Antibody Fv substitutions against an AMP-binding enzyme C-terminal domain-containing protein

The target was an AMP-binding enzyme C-terminal domain-containing protein from Actinomycetota: MTITGRLTAVIIRGGENISIAEVEGVLERHPAVRHAVVIGYPDDRLGERVAAVVVAPSDFDLTACRQWFADQAVARFKTPEHVVRVDAIPTLAAGKPDRAALARLLSDSLG

The starting Fv, with each chain numbered sequentially, was: VH: EVQLQQSGPELVKPGASVKISCKASGYTFRFVMYNWMKQSPEKSLEWIGEIDLYDGGTTDNQKFKAKATLTVDKSSSTAYMQLKSLTSEDSAVYYCARDLFEYWGQGTSVTVSS VL: DIVLTQSPASLAVSLGQRATISCRASESLTDGNYRGLQWYQQKPGQPPKVLIYAASKLDSGVPARFSGSGSGTDFSLNIHPVEEDDIAMYFCQQELRDPLTFGGGTKLEIK

Predicted starting complex, target first:
């Protein structure tokens, strides 16, 4: 369990490691964000970019997210570049986020 | 290859407004941030702000929030910056650049004279 | 705002010698292993061109005689050997936190 708990998923953006847990933590400190899952998505220039899938009101958009991260003094390269709002986070057994389902949802949203 | 083409030079009177365009050509990505910079005659560079082509979301330098308005037309891959209530302190070359600063427009000279 | 102070403002160097340009930040530009500082070259009548990103990574097509180093608040751009084509203005820029800020520039000349 310790090794699994230590296997922190990262997003590699332009060769820089971004902790998914760190970004999710920043998002979930926002008063309007009930749940957040952070996912890397493919980018031709950077390898990956950062997306956030959130359970939040309709006015929590990319602008609001970036302002929140700036208010929290989080470095720019860690800040989500795409925000998708959902009614509920798809989950696997034991309540873990279904990251494969979320990746497909994100791919559809990105077109 | 990506090229950023800015609109031409502007010579205007104090109090006027100008709208500078920055059009990407060649090939563009769907999720692209455009940055705007001001370069004063002494070669100082200042960041004005950043706009997301996808949803029009901005991050603004508070110093320029009352001066500059950033917009996009994603159908034409064009970013715009409107400068209002111009004074002589606004005379500068203005640049747009992509989110990694890897591509810069050629610059738009704005001259405010009475 | 993070203030970047470049020195010297003007530098004259003989062909084949080393030019060193300093950039000092009012706050640390290091976040984990990431160093959010870039270096630009600008020739007369042209936009700036990125040389170095993430403090020490050469941009594509930039000659190896350019190098960047530093961490925390102190960063340097080195040019060795200096060639006639290197006559230009050089700027540092931090991209760690909003608002993005630039150094005042250093003019490099050949003596």
């Amino acid at each position: 369990m310790t090794i699994t708990g230590r296997l922190t998923a990262v997003i590699i953006r332009g060769g820089e490691n971004i902790s998914i847990a760190e970004v999710e933590g920043v998002l979930e400190r926002h008063p309007a964000v009930r749940h957040a899952v952070v996912i890397g998505y493919p980018d031709d220039r950077l390898g990956e970019r950062v997306a956030a899938v959130v359970v939040a009101p309709s006015d929590f958009d990319l602008t609001a997210c970036r302002q929140w991260f700036a208010d929290q003094a989080v470095a720019r390269f860690k800040t989500p570049e795409h925000v998708v709002r959902v009614d509920a986070i798809p989950t696997l057994a034991a309540g873990k986020p279904d990251r494969a389902a979320l990746a497909r949802l994100l791919s559809d949203s990105l077109g | 290859e990506v090229q950023l083409q800015q609109s031409g030079p502007e010579l205007v009177k104090p109090g006027a407004s100008v709208k500078i365009s920055c059009k990407a050509s060649g090939y563009t990505f769907r999720f692209v941030m455009y940055n705007w910079m001001k370069q004063s005659p002494e070669k100082s560079l200042e960041w004005i702000g950043e706009i997301d082509l996808y949803d029009g979301g901005t991050t603004d330098n508070q110093k320029f929030k009352a001066k500059a308005t950033l917009t996009v037309d994603k159908s034409s891959s064009t970013a715009y910056m409107q400068l209002k209530s111009l004074t002589s302190e606004d005379s500068a070359v203005y640049y747009c650049a992509r989110d990694l600063f890897e591509y810069w427009g050629q610059g738009t000279s704005v001259t405010v004279s009475s | 705002d993070i203030v970047l102070t470049q020195s010297p403002a003007s530098l004259a160097v003989s062909l084949g010698q080393r030019a060193t340009i300093s950039c000092r930040a009012s706050e640390s530009l290091t976040d984990g292993n990431y160093r959010g500082l870039q270096w630009y070259q600008q020739k007369p009548g042209q936009p700036p061109k990125v040389l170095i990103y993430a403090a020490s990574k050469l941009d594509s097509g930039v000659p190896a005689r350019f190098s960047g180093s530093g961490s925390g608040t102190d960063f340097s751009l080195n040019i060795h050997p200096v060639e006639e084509d290197d006559i230009a203005m050089y700027f540092c820029q931090q991209e760690l936190r909003d608002p993005l800020t630039f150094g005042g520039g250093t003019k490099l000349e050949i003596k």

All structures and outcomes described here were predicted by computation, and none was measured in an experiment.

Trial 1 changed heavy-chain Phe29 to Leu, Phe31 to Tyr and Tyr54 to Pro. Phe29 had no stable target contact, Phe31 lay against target His82 and Leu110, and Tyr54 also touched His82. The variant was predicted to underperform the starting design, which remained the baseline. It could not be placed reliably on the target, so no contacts were available to explain the loss.

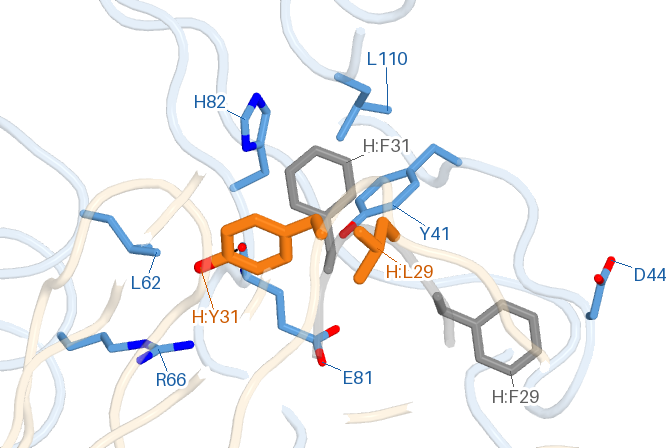
Heavy-chain Phe31 to Tyr and Phe29 to Leu, with old side chains in gray, new ones in orange, and target residues including Tyr41, His82 and Leu110 in blue. In every panel, a dashed line is a polar contact in that particular model; some don't hold up in repeat predictions, and the text doesn't count them.

Trial 2 changed light-chain Tyr34, which rested against target Glu16 and Phe77, to Phe. The prediction was roughly neutral for binding, and the baseline stayed. Phe kept the same partners, suggesting that the ring supplied most of the contact.

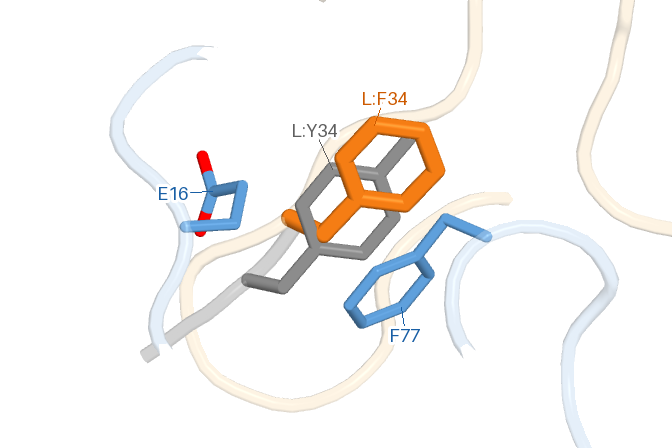
Light-chain Tyr34 to Phe, with target Glu16 and Phe77.

Trial 3 changed heavy-chain Asp52, which pressed against target Leu62, to Ser. With this substitution, the Fv was predicted to bind far more avidly, and it became the baseline. Ser only grazed Leu62. A carboxylate is costly to strip of water beside a hydrophobic side chain, so a smaller, neutral residue probably relieved an unfavorable contact.

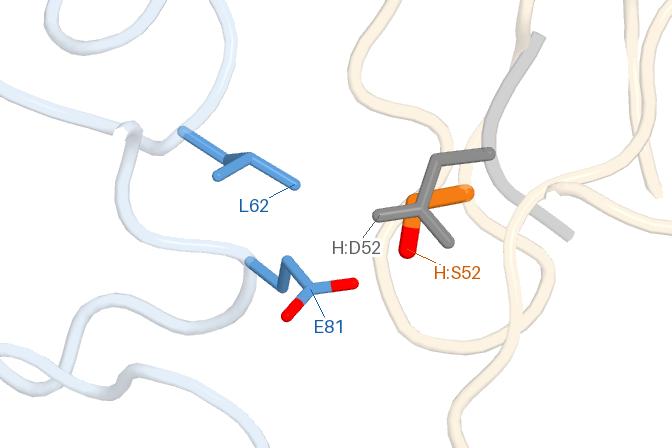
Heavy-chain Asp52 to Ser, with target Leu62 and Glu81.

Trial 4 changed heavy-chain Ser52 to His, Tyr54 to Ser and Leu100 to Phe. On the target, Ser52 had grazed Leu62, Tyr54 had touched His82 and hydrogen-bonded to the Ser109 backbone, and Leu100 had met Leu46. The edited Fv was computed to bind less strongly and was dropped. His52 leaned on Leu62 and Phe100 added contact with target Arg13, while Ser54 made no lasting contact. Renewed bulk at 52 or the missing ring at 54 may have been responsible.

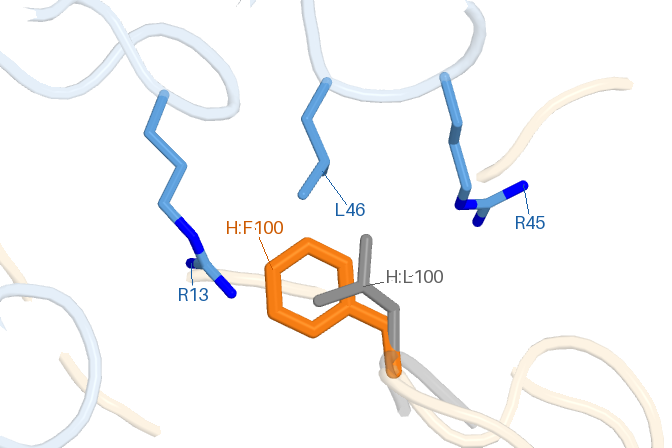
Heavy-chain Leu100 to Phe, with target Arg13, Arg45 and Leu46.

Trial 5 changed heavy-chain Phe29 to Ile, Phe31 to Arg and Tyr54 to Phe. Phe29 had no stable partner, Phe31 now touched target Tyr41, Glu81, His82 and Leu110, and Tyr54 engaged target His82 and Ser109. The set was expected to leave binding about as it was and was not kept. Ile29 stayed uninvolved, Arg31 touched Tyr41 and hydrogen-bonded to the target Pro42 backbone, and Phe54 lay against His82 and Ser109. Gains and losses may have cancelled.

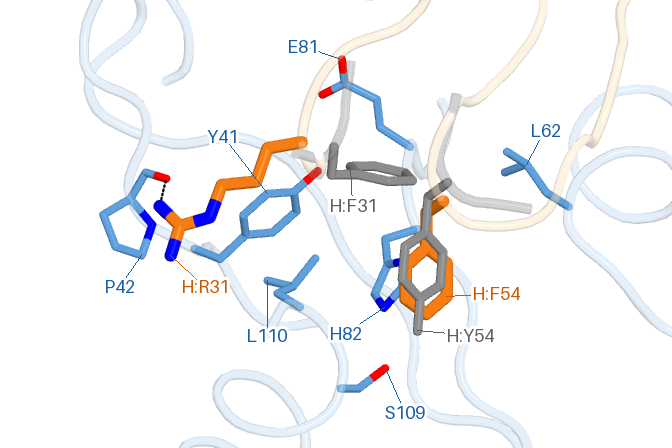
Heavy-chain Phe31 to Arg and Tyr54 to Phe, with target Tyr41, Pro42, His82 and Ser109.

Trial 6 changed heavy-chain Phe31 to Lys, Thr59 to Ile and Asp99 to Asn. Phe31 had the partners just described, Thr59 brushed target Arg66, and Asp99 formed a salt bridge with target Arg49 while lying near target Glu81. The variant fell short of the baseline in predicted binding and was discarded. Lys31 retained only target Leu110, Ile59 settled against Arg66, and Asn99 hydrogen-bonded to Glu81. Losing the aromatic contacts and the salt bridge plausibly outweighed any relief of charge repulsion.

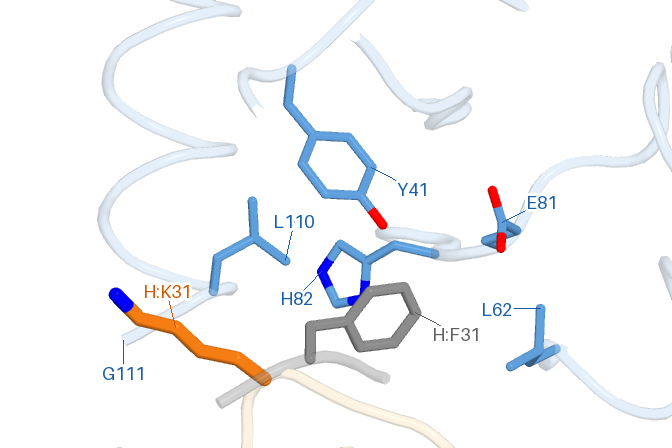
Heavy-chain Phe31 to Lys, with target Tyr41, Glu81, His82 and Leu110.

Trial 7 changed only heavy-chain Phe31, the neighbor of target Tyr41, Glu81, His82 and Leu110, to Tyr. This was a predicted winner for binding and became the baseline. Tyr31 touched target Tyr41, Arg49 and Leu110, and its backbone hydrogen-bonded to Arg49. New hydrogen bonds also joined heavy-chain Asn35 to target Arg76, and heavy-chain Arg30 and Tyr54 to the backbone of target Gly111 and Leu110, respectively. The benefit may have come from a broader resettling of the interface.

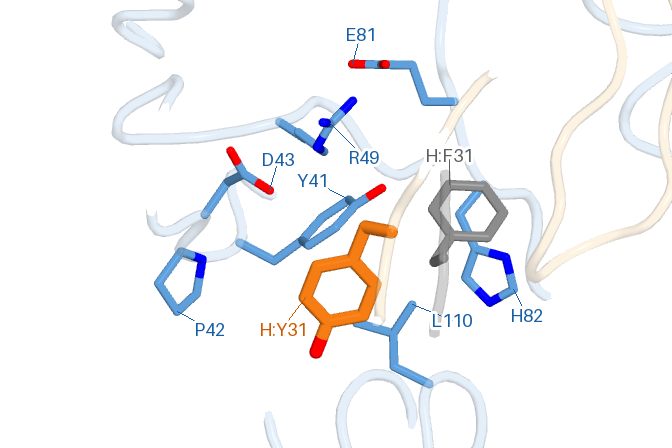
Heavy-chain Phe31 to Tyr, with target Tyr41, Arg49 and Leu110.

Trial 8 changed heavy-chain Tyr27 to His, Arg30 to Thr and Gly57 to Tyr. Tyr27 had hydrogen-bonded to target Asp44 and Arg30 to the target Gly111 backbone, while Gly57 skimmed target Leu62 and Thr63. With these substitutions, the Fv was predicted to bind far less avidly and was set aside. No dependable complex emerged, so lost hydrogen bonds and crowding at 57 were only possible explanations.

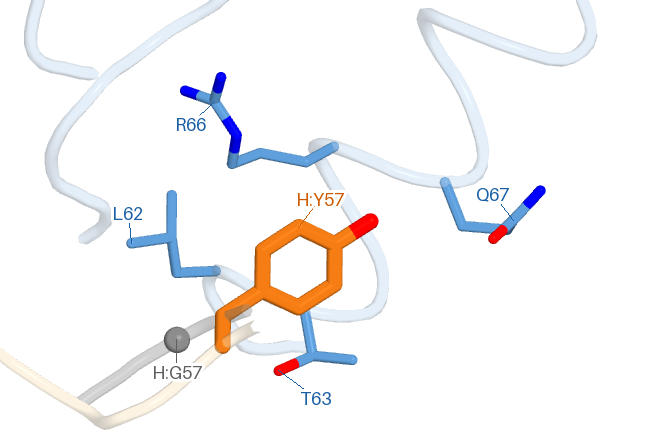
Heavy-chain Gly57 to Tyr, with target Leu62, Thr63, Arg66 and Gln67.

Trial 9 changed heavy-chain Asp55, which touched target Leu62 and hydrogen-bonded to target His82, to Ser. So edited, the Fv was modelled as binding less strongly, and Asp stayed. Ser lost the His82 bond and scarcely reached Leu62. The hydrogen bonds from heavy-chain Tyr31 to target Arg49 and from heavy-chain Tyr54 to target Gly111 also disappeared, suggesting that Asp55 helped position these loops in this baseline.

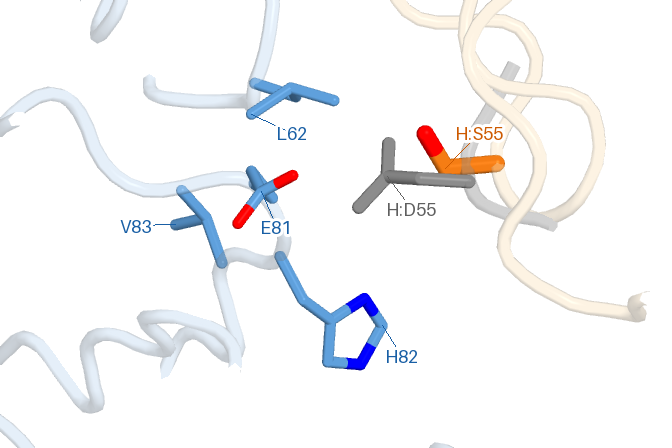
Heavy-chain Asp55 to Ser, with target Leu62 and His82.

Trial 10 changed heavy-chain Thr28 to Ser, heavy-chain Glu102 to Asp and light-chain Arg97 to Leu. Thr28 had no regular partner, Glu102 formed a salt bridge with target Arg45, and Arg97 lay against target Ala73. The set was expected to improve binding and became the baseline. Those contacts persisted, and the backbone of heavy-chain Asp99 gained a hydrogen bond to Arg45. The shorter acid may have drawn Arg45 closer, and Leu may have suited nonpolar Ala73, but no substitution was tested alone.

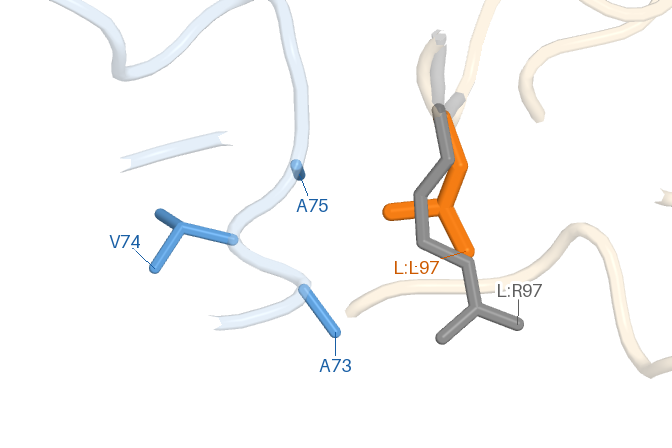
Light-chain Arg97 to Leu, with target Ala73, Val74 and Ala75.

Trial 11 repeated light-chain Tyr34 to Phe on the new baseline, where Tyr still touched target Glu16 and Phe77. The variant was predicted to underperform the baseline, so Tyr stayed. The local contacts survived and did not explain the result, although heavy-chain Asp55 lost a hydrogen bond to the target Val83 backbone. The contrast with trial 2 suggested that the hydroxyl's value depended on the surrounding sequence.

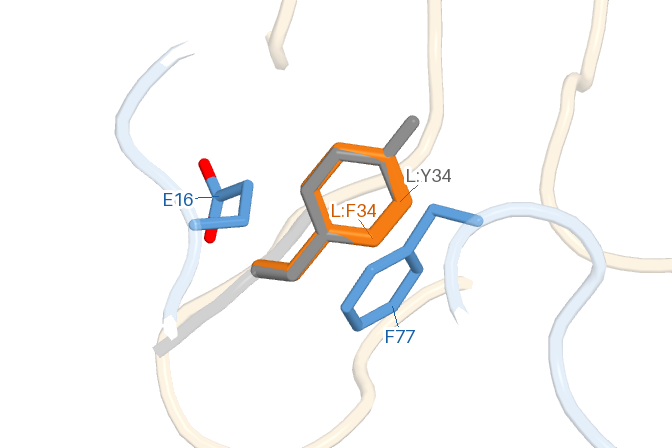
Light-chain Tyr34 to Phe, with target Glu16 and Phe77.

Trial 12 changed light-chain Gly32, which had no consistent target contact, to Asp. The substitution was computed to be about neutral and was not carried forward. Asp32 formed a salt bridge with target Lys78, which perhaps added little because light-chain Asp31 already paired with that lysine.

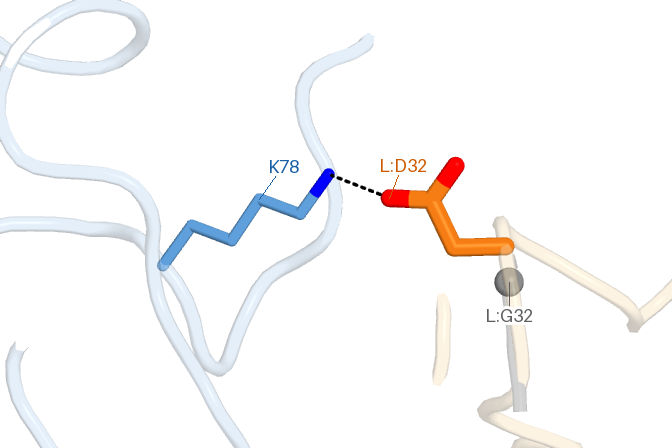
Light-chain Gly32 to Asp, with target Lys78.

Trial 13 changed light-chain Asp31, which touched target Ala75 and formed a salt bridge with target Lys78, to Met. With Met, the Fv was predicted to bind far less avidly, and the baseline stood. Met kept the Ala75 contact but could not pair with the lysine, a likely cause of the decline. Elsewhere, heavy-chain Asn35 and Asp55 lost hydrogen bonds to the target, while heavy-chain Leu100 and Asp102 gained packing against target Arg45.

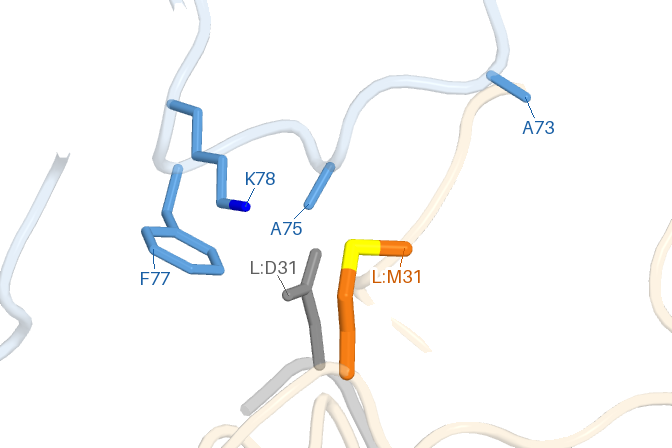
Light-chain Asp31 to Met, with target Ala75 and Lys78.

Trial 14 changed the same light-chain Asp31, partner of target Ala75 and Lys78, to Tyr. The edited Fv was computed to bind far less strongly and was dropped. Tyr hydrogen-bonded to target Glu22 and lay across target Ala75, Phe77 and Lys78, but the salt bridge was gone, and heavy-chain Asp55 again lost its bonds to target His82 and Val83. Broader contact apparently could not replace the charge pair.

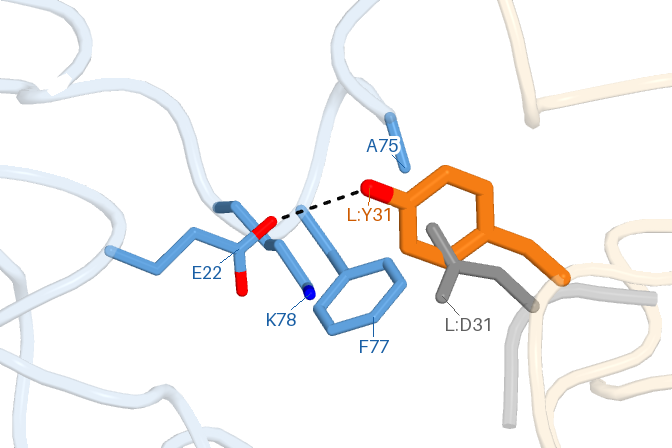
Light-chain Asp31 to Tyr, with target Glu22, Ala75, Phe77 and Lys78.

Trial 15 changed heavy-chain Gly57 to Ala, heavy-chain Asp102 to Ser and light-chain Asp31 to Asn. Gly57 had skimmed target Leu62 and Thr63, Asp102 had paired with target Arg45, and Asp31 with target Lys78. The set was expected to weaken binding greatly and was not kept. The complex could not be modelled with confidence. Removing the salt-bridging acids was a plausible cause, though crowding at 57 could have contributed.

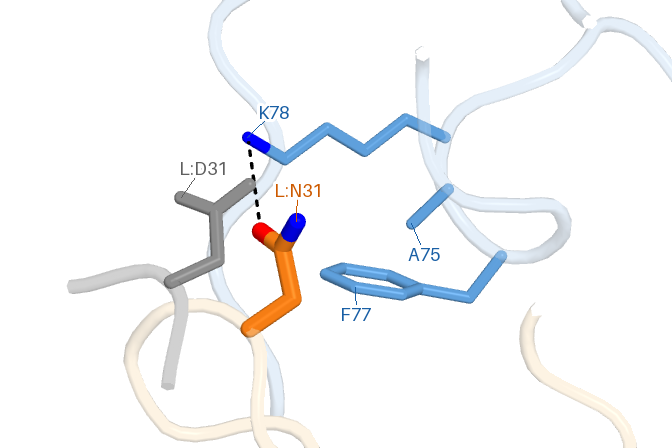
Light-chain Asp31 to Asn, with target Ala75, Phe77 and Lys78.

Trial 16 changed heavy-chain Tyr31 to Phe, heavy-chain Tyr54 to Ile and light-chain Leu100 to Phe. Tyr31 had touched target Tyr41, Arg49 and Leu110. Tyr54 had touched target His82 and Leu110 and hydrogen-bonded to the target backbone from Ser109 to Gly111, and Leu100 had lain against target Arg76. The variant was predicted to outbind the baseline and replaced it. Phe31 and Phe100 kept their predecessors' partners, while Ile54 retained only His82. Heavy-chain Met33 lost contact with target Arg66, and heavy-chain Asn35 and Asp55 lost their respective hydrogen bonds to Arg76 and His82. These contacts did not readily explain the gain, though a cation–π interaction between Phe100 and Arg76 was one possibility.

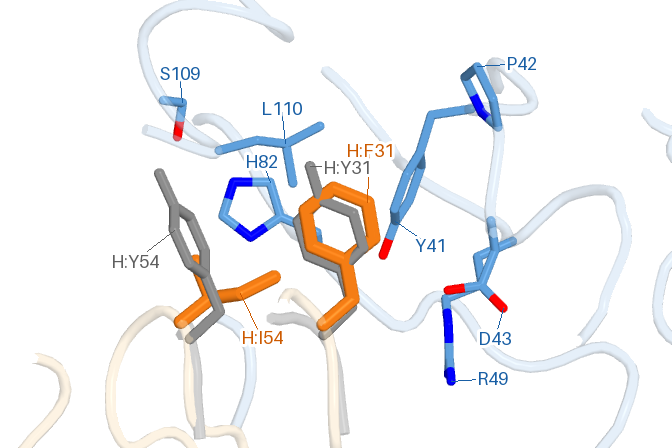
Heavy-chain Tyr31 to Phe and Tyr54 to Ile, with target Tyr41, Arg49, His82 and Leu110.

The trial 16 design was the best overall and was predicted to bind far better than the start. It carried heavy-chain Thr28 to Ser, Asp52 to Ser, Tyr54 to Ile and Glu102 to Asp, plus light-chain Arg97 to Leu and Leu100 to Phe.

Its sequence was: VH: EVQLQQSGPELVKPGASVKISCKASGYSFRFVMYNWMKQSPEKSLEWIGEISLIDGGTTDNQKFKAKATLTVDKSSSTAYMQLKSLTSEDSAVYYCARDLFDYWGQGTSVTVSS VL: DIVLTQSPASLAVSLGQRATISCRASESLTDGNYRGLQWYQQKPGQPPKVLIYAASKLDSGVPARFSGSGSGTDFSLNIHPVEEDDIAMYFCQQELLDPFTFGGGTKLEIK

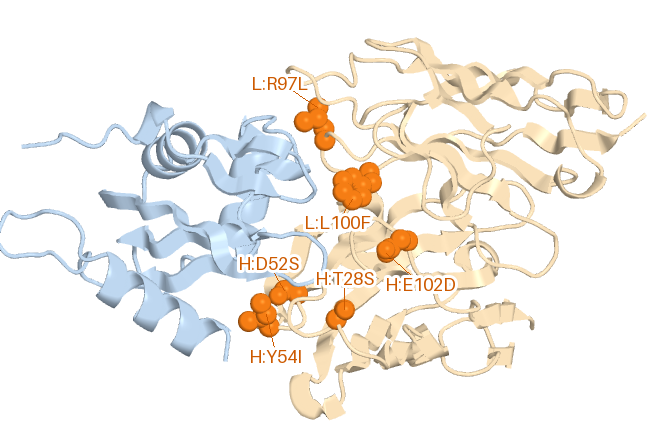
The final complex, with the target in pale blue, the Fv in pale orange and side chains that differ from the start as orange spheres.

The predictions favored acids facing the target's basic residues: heavy-chain Glu50 with Arg66 and Arg76, heavy-chain Asp99 with Arg49, heavy-chain Asp102 with Arg45, light-chain Asp98 with Arg76, and light-chain Asp31 with Lys78. Only the last pair was tested by single substitutions, and both were very costly. Around these charges, the favored design used aromatic or aliphatic side chains. Heavy-chain Phe31 (Tyr also served), Ile54 and Leu100 met target Tyr41, His82 and Leu46, respectively, and light-chain Tyr34, Leu96, Leu97 and Phe100 met target Phe77, Ala75, Ala73 and Arg76. Beside target Leu62, small, neutral Ser was strongly preferred to Asp at heavy-chain 52, whereas the same exchange at heavy-chain 55 hurt. The predictions argued against trading an established salt bridge for extra packing and, less certainly because other substitutions came with them, against enlarging heavy-chain Gly57 or placing Pro or Ser at heavy-chain 54.